The target was an anti-sigma factor antagonist from Streptomycetaceae. Its binding site was a mostly helical surface with adjoining loops, where hydrophobic side chains lay among several charged ones.

Target sequence: MDRQTADSTNRGRLQVTARTEGRSEVVTAAGELDHHTADLLRVPLDEALEQGRSRLVIDCSRLEFCDSTGLNVLLGARLKADAAGGGVHLAGMLPVVARVFEITGADAVFTVHESLEEALAD

The binder was an antibody Fv, starting from: VH: QLQLQESGPGLVKPSETLTLTCTVSGGSITDDDIKNVWIRQPPGKGLEWIGHIIPGGLTFYNPSLKSRVTVSVDTSKNQFSLKLNSVAATDTALYYCARPSPKVSSTAFAIWGQGTLVTVSS VL: QSALTQPASVSGSPGQSITISCTGTSSDVEFVVYVSWYQQHPGKAPELMIYKASKRPSGVSDRFSGSKSGNTASLTISGLQAEDEADYYCSSIISVGVRVFGGGTKLTVL

Predicted complex (target, then binder):
Amino acid sequence: MDRQTADSTNRGRLQVTARTEGRSEVVTAAGELDHHTADLLRVPLDEALEQGRSRLVIDCSRLEFCDSTGLNVLLGARLKADAAGGGVHLAGMLPVVARVFEITGADAVFTVHESLEEALAD
Amino acid sequence: QLQLQESGPGLVKPSETLTLTCTVSGGSITDDDIKNVWIRQPPGKGLEWIGHIIPGGLTFYNPSLKSRVTVSVDTSKNQFSLKLNSVAATDTALYYCARPSPKVSSTAFAIWGQGTLVTVSS
Amino acid sequence: QSALTQPASVSGSPGQSITISCTGTSSDVEFVVYVSWYQQHPGKAPELMIYKASKRPSGVSDRFSGSKSGNTASLTISGLQAEDEADYYCSSIISVGVRVFGGGTKLTVL
């Protein structure tokens, strides 16, 4: 069952959809994750955690930009997911976003996969 | 053969603003998504990371300096700059610019300038 | 006081091996990752000796090796030589977006 979050007033900057896949909640982020769009990702992650879904997989294959606000959303979700006995998995990061994660060390605190398929098979 | 050259004033008065420039030769500061880093070393003391800027204008700073520091880039001049506001005697240091090498890691500083000494004194 | 603790000094004789530790001990340290080691001779800029905890850049002697366990990284120098006498700094990312250097270790070769 795929659950699409509501349309954003920032149409075309970030689109977020979510679905349950086995034991994972898969959240797809497409576009730009920044101060203006961060809540579009934060809300579905928080909702999944409130429903007891603590294995979060973020499909980053169409995520084209991530600033420090976007990083903080993902770090907040990791803290909550870890506390619930799960975790946050990142799949398919594009080179520009992967560079930000590497330079900041953010990739050391998540489970990072080359593809969504790998993340779901884990 | 990429080279870095720091330039700026040798003497700055307390409460004033320190501005330093790092000129890159033998390559472009926008090539290879390479971050531009400032590091300082007070006389007789250890190295202190100040901050860096990466492509896309994203900046990260030492929390102890964050309120006073700005790092910026001017791609047309192949330069990046450090601005440190409200300097005090404790800001007296040898200031280095540095960067990663493509043959190593973006998280380590393989290439350094020679450093420029800045003294804060009245 | 740096969030990464190194011994202030270490000494050894030519031909011996020494190890310099670098430990994240401050409450500000969430992790120790992407550790690098720098050698600095007097009056000179630092030189990268080890990156990603254990890798050597081209041109660095295989007498230098690095390792990491938990929040402690180590630089080992085998077959000490007079020219190894220098200051050594570790550096690590300790929380997202925050890099620090250790306080430095002076190596004396007797």
């Amino acid at each position: 069952m795929d659950r699409q979050t509501a349309d954003s007033t920032n149409r075309g900057r970030l689109q977020v959809t979510a679905r349950t896949e086995g034991r994972s909640e898969v959240v797809t982020a497409a576009g730009e994750l920044d101060h203006h769009t961060a809540d579009l990702l934060r809300v579905p992650l928080d909702e999944a955690l409130e429903q007891g879904r603590s294995r979060l997989v973020i499909d980053c294959s169409r995520l084209e930009f991530c600033d420090s606000t976007g990083l903080n959303v993902l770090l907040g979700a990791r803290l909550k997911a870890d506390a619930a006995g799960g975790g946050v998995h990142l799949a398919g990061m594009l080179p520009v976003v992967a560079r930000v994660f590497e330079i900041t060390g953010a990739d050391a605190v998540f489970t990072v996969h080359e593809s969504l398929e790998e993340a779901l098979a884990d | 053969q990429l080279q870095l050259q720091e330039s700026g004033p040798g003497l700055v008065k307390p409460s004033e603003t320190l501005t330093l420039t790092c000129t890159v030769s033998g390559g472009s500061i926008t090539d290879d998504d390479i971050k531009n880093v400032w590091i300082r070393q007070p006389p007789g003391k250890g190295l202190e990371w100040i901050g860096h800027i990466i492509p896309g204008g994203l900046t990260f700073y030492n929390p102890s300096l964050k309120s006073r520091v700005t790092v910026s880039v001017d791609t047309s001049k192949n330069q990046f700059s450090l601005k440190l506001n409200s300097v005090a005697a404790t800001d007296t240091a040898l200031y280095y610019c540095a960067r990663p090498s493509p043959k190593v890691s973006s998280t380590a500083f393989a290439i350094w300038g020679q450093g420029t000494l800045v003294t804060v004194s009245s | 006081q740096s969030a990464l603790t190194q011994p202030a000094s270490v000494s050894g004789s030519p031909g011996q091996s020494i190890t310099i530790s670098c430990t994240g001990t401050s409450s500000d340290v969430e992790f120790v990752v992407y550790v690098s080691w720098y050698q600095q001779h007097p009056g000179k800029a630092p030189e990268l000796m080890i990156y990603k905890a254990s890798k050597r850049p081209s041109g660095v002697s295989d007498r230098f090796s690095g390792s990491k366990s938990g929040n402690t990284a180590s630089l080992t120098i085998s077959g000490l030589q007079a020219e190894d006498e220098a200051d050594y700094y570790c550096s690590s990312i300790i929380s997202v977006g925050v890099r620090v250097f250790g306080g430095g270790t002076k190596l004396t070769v007797l």

Numbering is sequential along each chain, and binder residues are marked VH or VL. All structures were computed, and each substitution's effect was judged from how a structure prediction model scored the interface, with nothing measured.

In the starting model, VH met target D67, R99, V100 and E102 through T104, with three side chains gathered around I103. VL covered target L75, E102 and the stretch from T104 to V109.

## Design 1: VL V33A

VL V33A, in CDR-L1, greatly reduced predicted binding relative to the start. The valine had rested against target A108, whereas the alanine variant could not be placed reliably. Removing two methyl groups may have left too little side chain to reach this small hydrophobic partner.

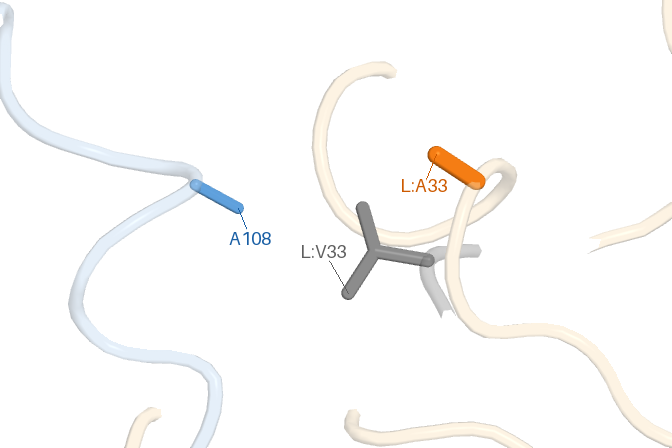
VL V33A is shown beside target A108, with the old side chain gray, the new one orange and the target blue. In every panel, a dashed line is a polar contact in that particular model; only those that persist from model to model count as bonds in the text.

## Design 2: VL G97T

With VL G97T in CDR-L3, the design came out behind the start in the prediction. The glycine had formed a backbone-to-backbone hydrogen bond with target T104, and the variant's binding mode was uncertain. A branched side chain may have crowded this close approach or disfavored the loop shape behind it.

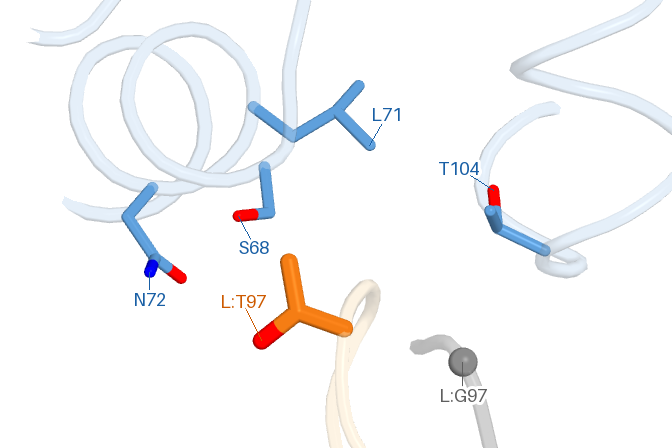
VL G97T is shown with target S68, L71, N72 and T104.

## Design 3: VH S105L

The predicted effect of VH S105L, in CDR-H3, was strongly negative. Serine had only grazed target E102, yet leucine left the model without a dependable complex. That slight contact explained little, although a bulky nonpolar group would be a poor neighbor for a carboxylate.

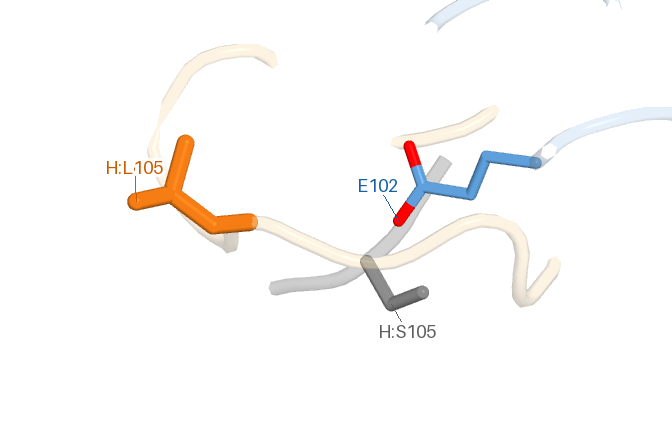
VH S105L is laid onto the earlier design's pose, next to target E102.

## Design 4: VL I93M

VL I93M was far inferior by the score, so the start remained the current lead. This CDR-L3 isoleucine had lain against target T104 and G105, while no trustworthy contacts emerged for methionine. Glycine leaves the target backbone exposed, and a compact, branched side chain may have fitted it better than a long, flexible one.

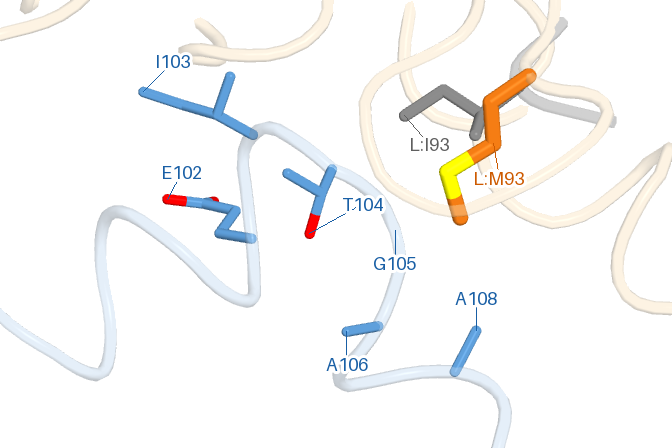
VL I93M is overlaid on the earlier pose, with target E102 through A106 and A108.

## Design 5: VH L58M

VH L58M, in CDR-H2, improved predicted binding and was carried forward. Like leucine, methionine contacted target D67 and V100. Elsewhere, VL F31 gained contact with target A108, and VH I54 lost contact with target V100. Since the substituted residue kept the same partners, the benefit may have come from an unbranched chain settling more easily between them.

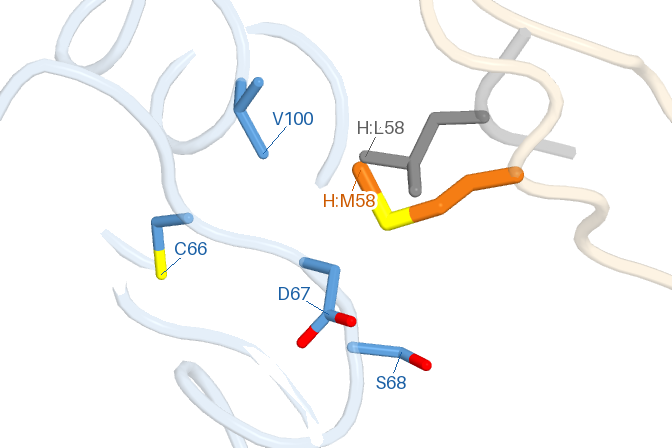
VH L58M is shown among target C66, D67, S68 and V100.

## Design 6: VL V96T

VL V96T, in CDR-L3, was predicted to weaken binding sharply against the current lead. Valine had sat on a hydrophobic patch formed by target L75, A106 and V109, and the variant had no convincing placement. Threonine has nearly the same shape, which suggested a cost for burying its hydroxyl among nonpolar groups.

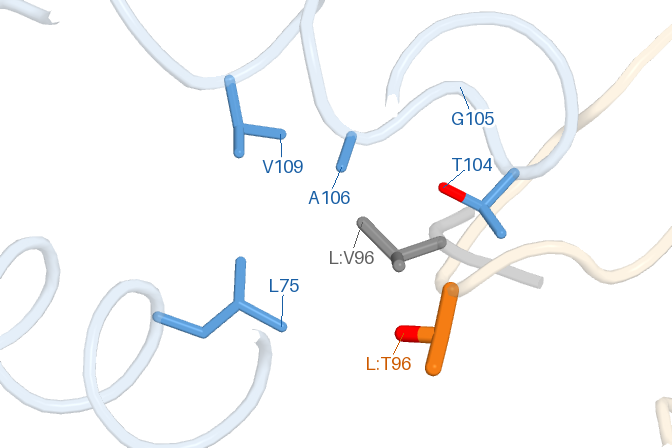
VL V96T is laid onto the earlier pose, with target L75, T104, G105, A106 and V109.

## Design 7: VL S95G

The neighboring substitution, VL S95G, fell far behind the current lead in the prediction. Serine had made only marginal contact with target T104, and the glycine variant's orientation was unresolved. The contacts did not explain so large a loss, though glycine may have loosened CDR-L3.

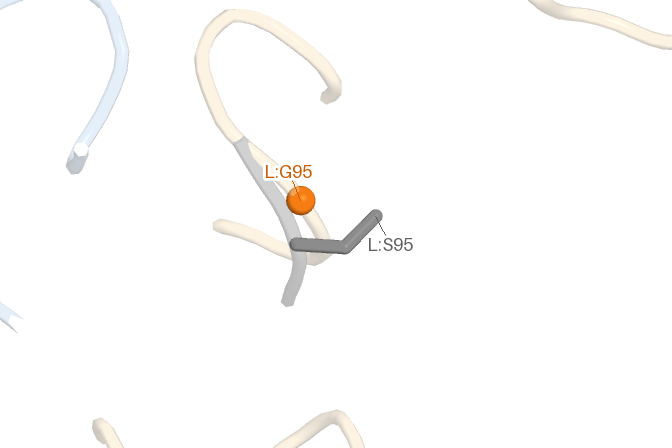
VL S95G is overlaid on the earlier pose, with no target residue close enough to draw.

## Design 8: VH F60H

VH F60H, in CDR-H2, was superior by the score and joined VH L58M in the current lead. Phenylalanine had pressed against target T104, whereas histidine only brushed it, and VH I54 regained its contact with target V100. A smaller, more polar ring may have suited the threonine's surroundings or given the loop room to settle.

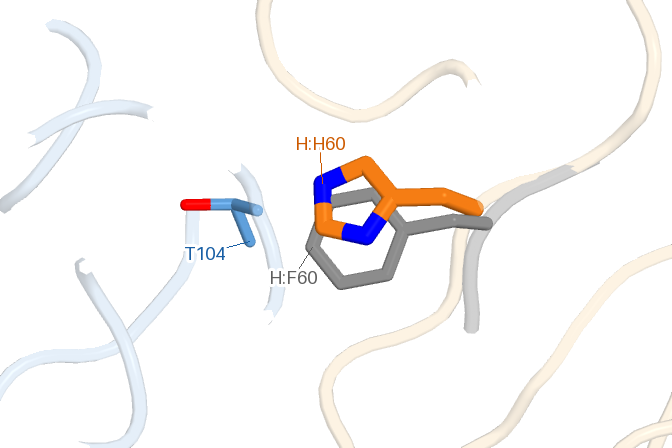
VH F60H is shown beside target T104.

## Design 9: VH S106R

Predicted binding was much reduced by VH S106R in CDR-H3. In the current lead, this serine had nestled against target R99 and I103, but the arginine variant yielded no reliable arrangement. Arginine was plausibly too large for the space, and it would also have brought a positive charge close to target R99.

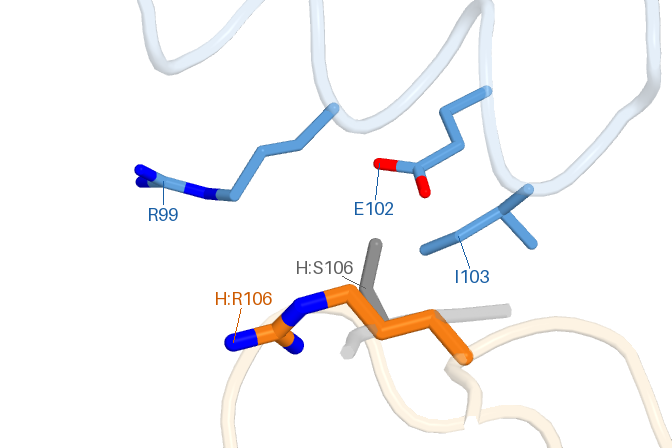
VH S106R is shown with target R99, E102 and I103.

## Design 10: VL V96I

VL V96I had a large negative predicted effect. Valine's contacts with target L75, A106 and V109 gave way to a complex too uncertain to interpret. Isoleucine preserves both hydrophobicity and branching, so the result suggested that the patch had little room for even one more carbon.

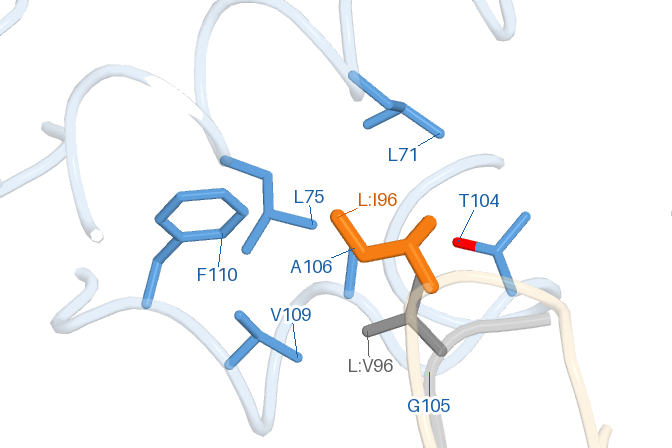
VL V96I is shown among target residues including L71, L75, A106, V109 and F110.

## Design 11: VL V96Y

By the score, VL V96Y was far inferior to the current lead. Where valine had fitted against target L75, A106 and V109, the model could not position tyrosine with confidence. Its ring and hydroxyl added both bulk and polarity, either of which could have disrupted the fit.

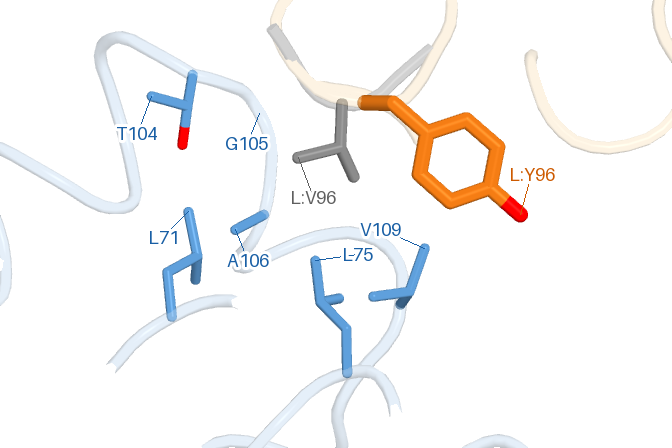
VL V96Y is laid onto the earlier pose, near target L71, L75, A106 and V109.

## Design 12: VL V96F

VL V96F was predicted to weaken binding greatly, and valine was retained. No credible interface replaced its contacts with target L75, A106 and V109. Because phenylalanine lacks tyrosine's hydroxyl, size and shape were the likelier problem for both rings.

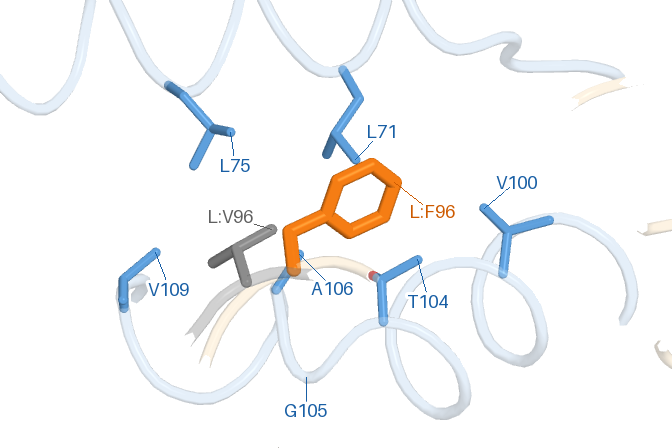
VL V96F is overlaid on the earlier pose, near target L71, L75, V100, A106 and V109.

## Design 13: VH K35S

VH K35S, in CDR-H1, came out ahead in the prediction and was added to the current lead. Lysine had leaned on target I103. Serine scarcely reached that residue, but VH P55 now made contact with it. Removing a long, charged side chain may have let this hydrophobic residue sit more snugly against CDR-H2.

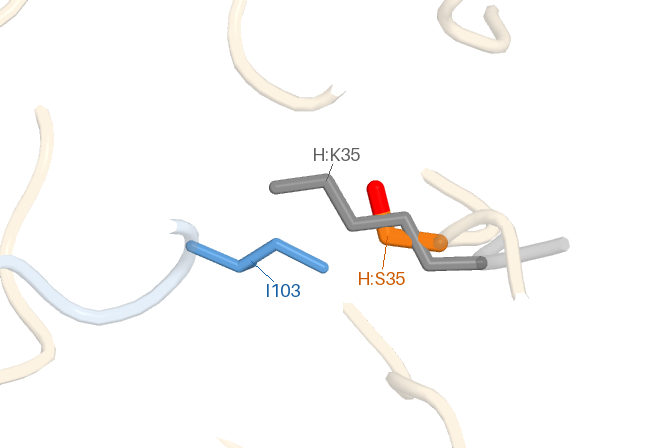
VH K35S is shown beside target I103.

## Design 14: VH M58R

VH M58R strongly reduced predicted binding and was not kept. By this stage, methionine spanned target D67, S68, L71 and V100, of which arginine retained only S68. No salt bridge to target D67 appeared. The charged group probably suited target L71 and V100 poorly, consistent with the better showing of both leucine and methionine.

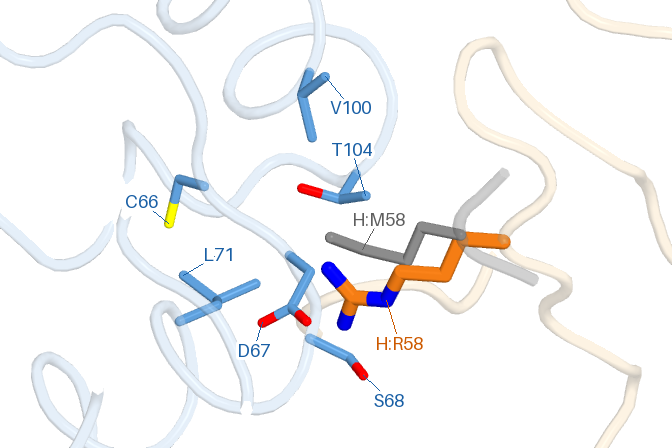
VH M58R is shown with target C66, D67, S68, L71, V100 and T104.

## Design 15: VL Y34D

The predicted effect of VL Y34D, in CDR-L1, was negative, leaving the current lead in place. Tyrosine had contacted target E102 and D107 and formed a hydrogen bond to D107. Aspartate merely skimmed target A108, and was probably both too short and repelled by the two acids.

Contacts also shifted elsewhere. VH D32 and VH D33 gained backbone hydrogen bonds to target R99, and VH H60 gained a hydrogen bond to target S68. Packing was lost between VH D33 and target R99, VH T107 and target E102, and VL F31 and target A108. The new bonds apparently did not offset these losses.

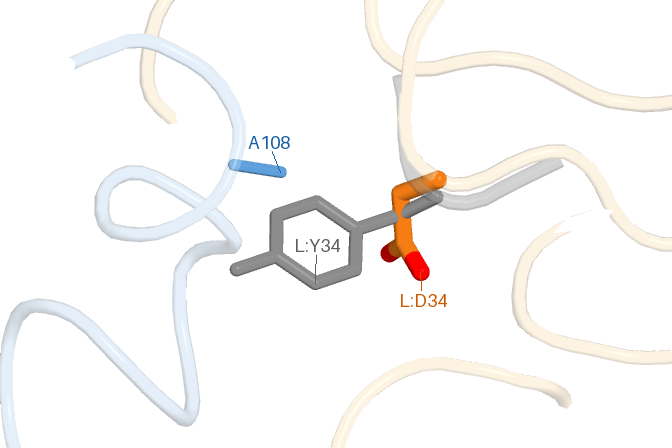
VL Y34D is shown near target A108, with the old binder laid onto the new pose.

## The best design and the target's preferences

The best of the series was design 13, carrying VH K35S/L58M/F60H with VL unchanged. Its predicted binding was greatly improved over the start, and its interface was modelled with confidence.

Final sequence: VH: QLQLQESGPGLVKPSETLTLTCTVSGGSITDDDISNVWIRQPPGKGLEWIGHIIPGGMTHYNPSLKSRVTVSVDTSKNQFSLKLNSVAATDTALYYCARPSPKVSSTAFAIWGQGTLVTVSS VL: QSALTQPASVSGSPGQSITISCTGTSSDVEFVVYVSWYQQHPGKAPELMIYKASKRPSGVSDRFSGSKSGNTASLTISGLQAEDEADYYCSSIISVGVRVFGGGTKLTVL

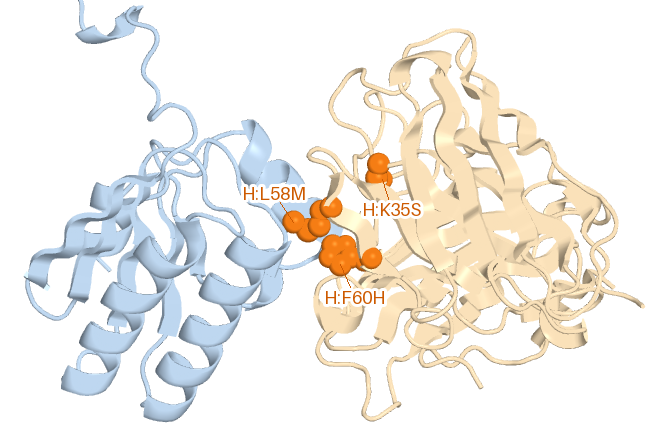
The final complex is shown with the target pale blue, the binder pale orange and the VH K35S/L58M/F60H side chains as orange spheres.

In VL, the predictions favored a close fit to the target's T104 to V109 stretch. VL V96 needed to be small and nonpolar against target L75, A106 and V109, and both larger and more polar replacements fared much worse. The preferred residues around it were branched hydrophobics at VL V33 and VL I93, glycine at VL G97 for the backbone bond to target T104, and serine at VL S95. At VL Y34, an aromatic hydrogen-bond donor suited target E102 and D107.

In VH, the predictions favored a flexible hydrophobic chain at M58, a smaller polar ring at H60, and serines at positions 35, 105 and 106. In the final model, VH I54 and VH P55 covered target I103, VH H60 lay against target T104, and VH S106 hydrogen-bonded to target E102. Salt bridges linked VH D33 to target R99 and VL K52 to target E102, although neither was tested by substitution.

The predictions argued against arginine at VH 58 or 106, an acid at VL 34, and added bulk at VH 105 or VL 96 and 97. Even conservative substitutions in the VL contact loops carried large predicted costs, while all the gains came from CDR-H1 and CDR-H2.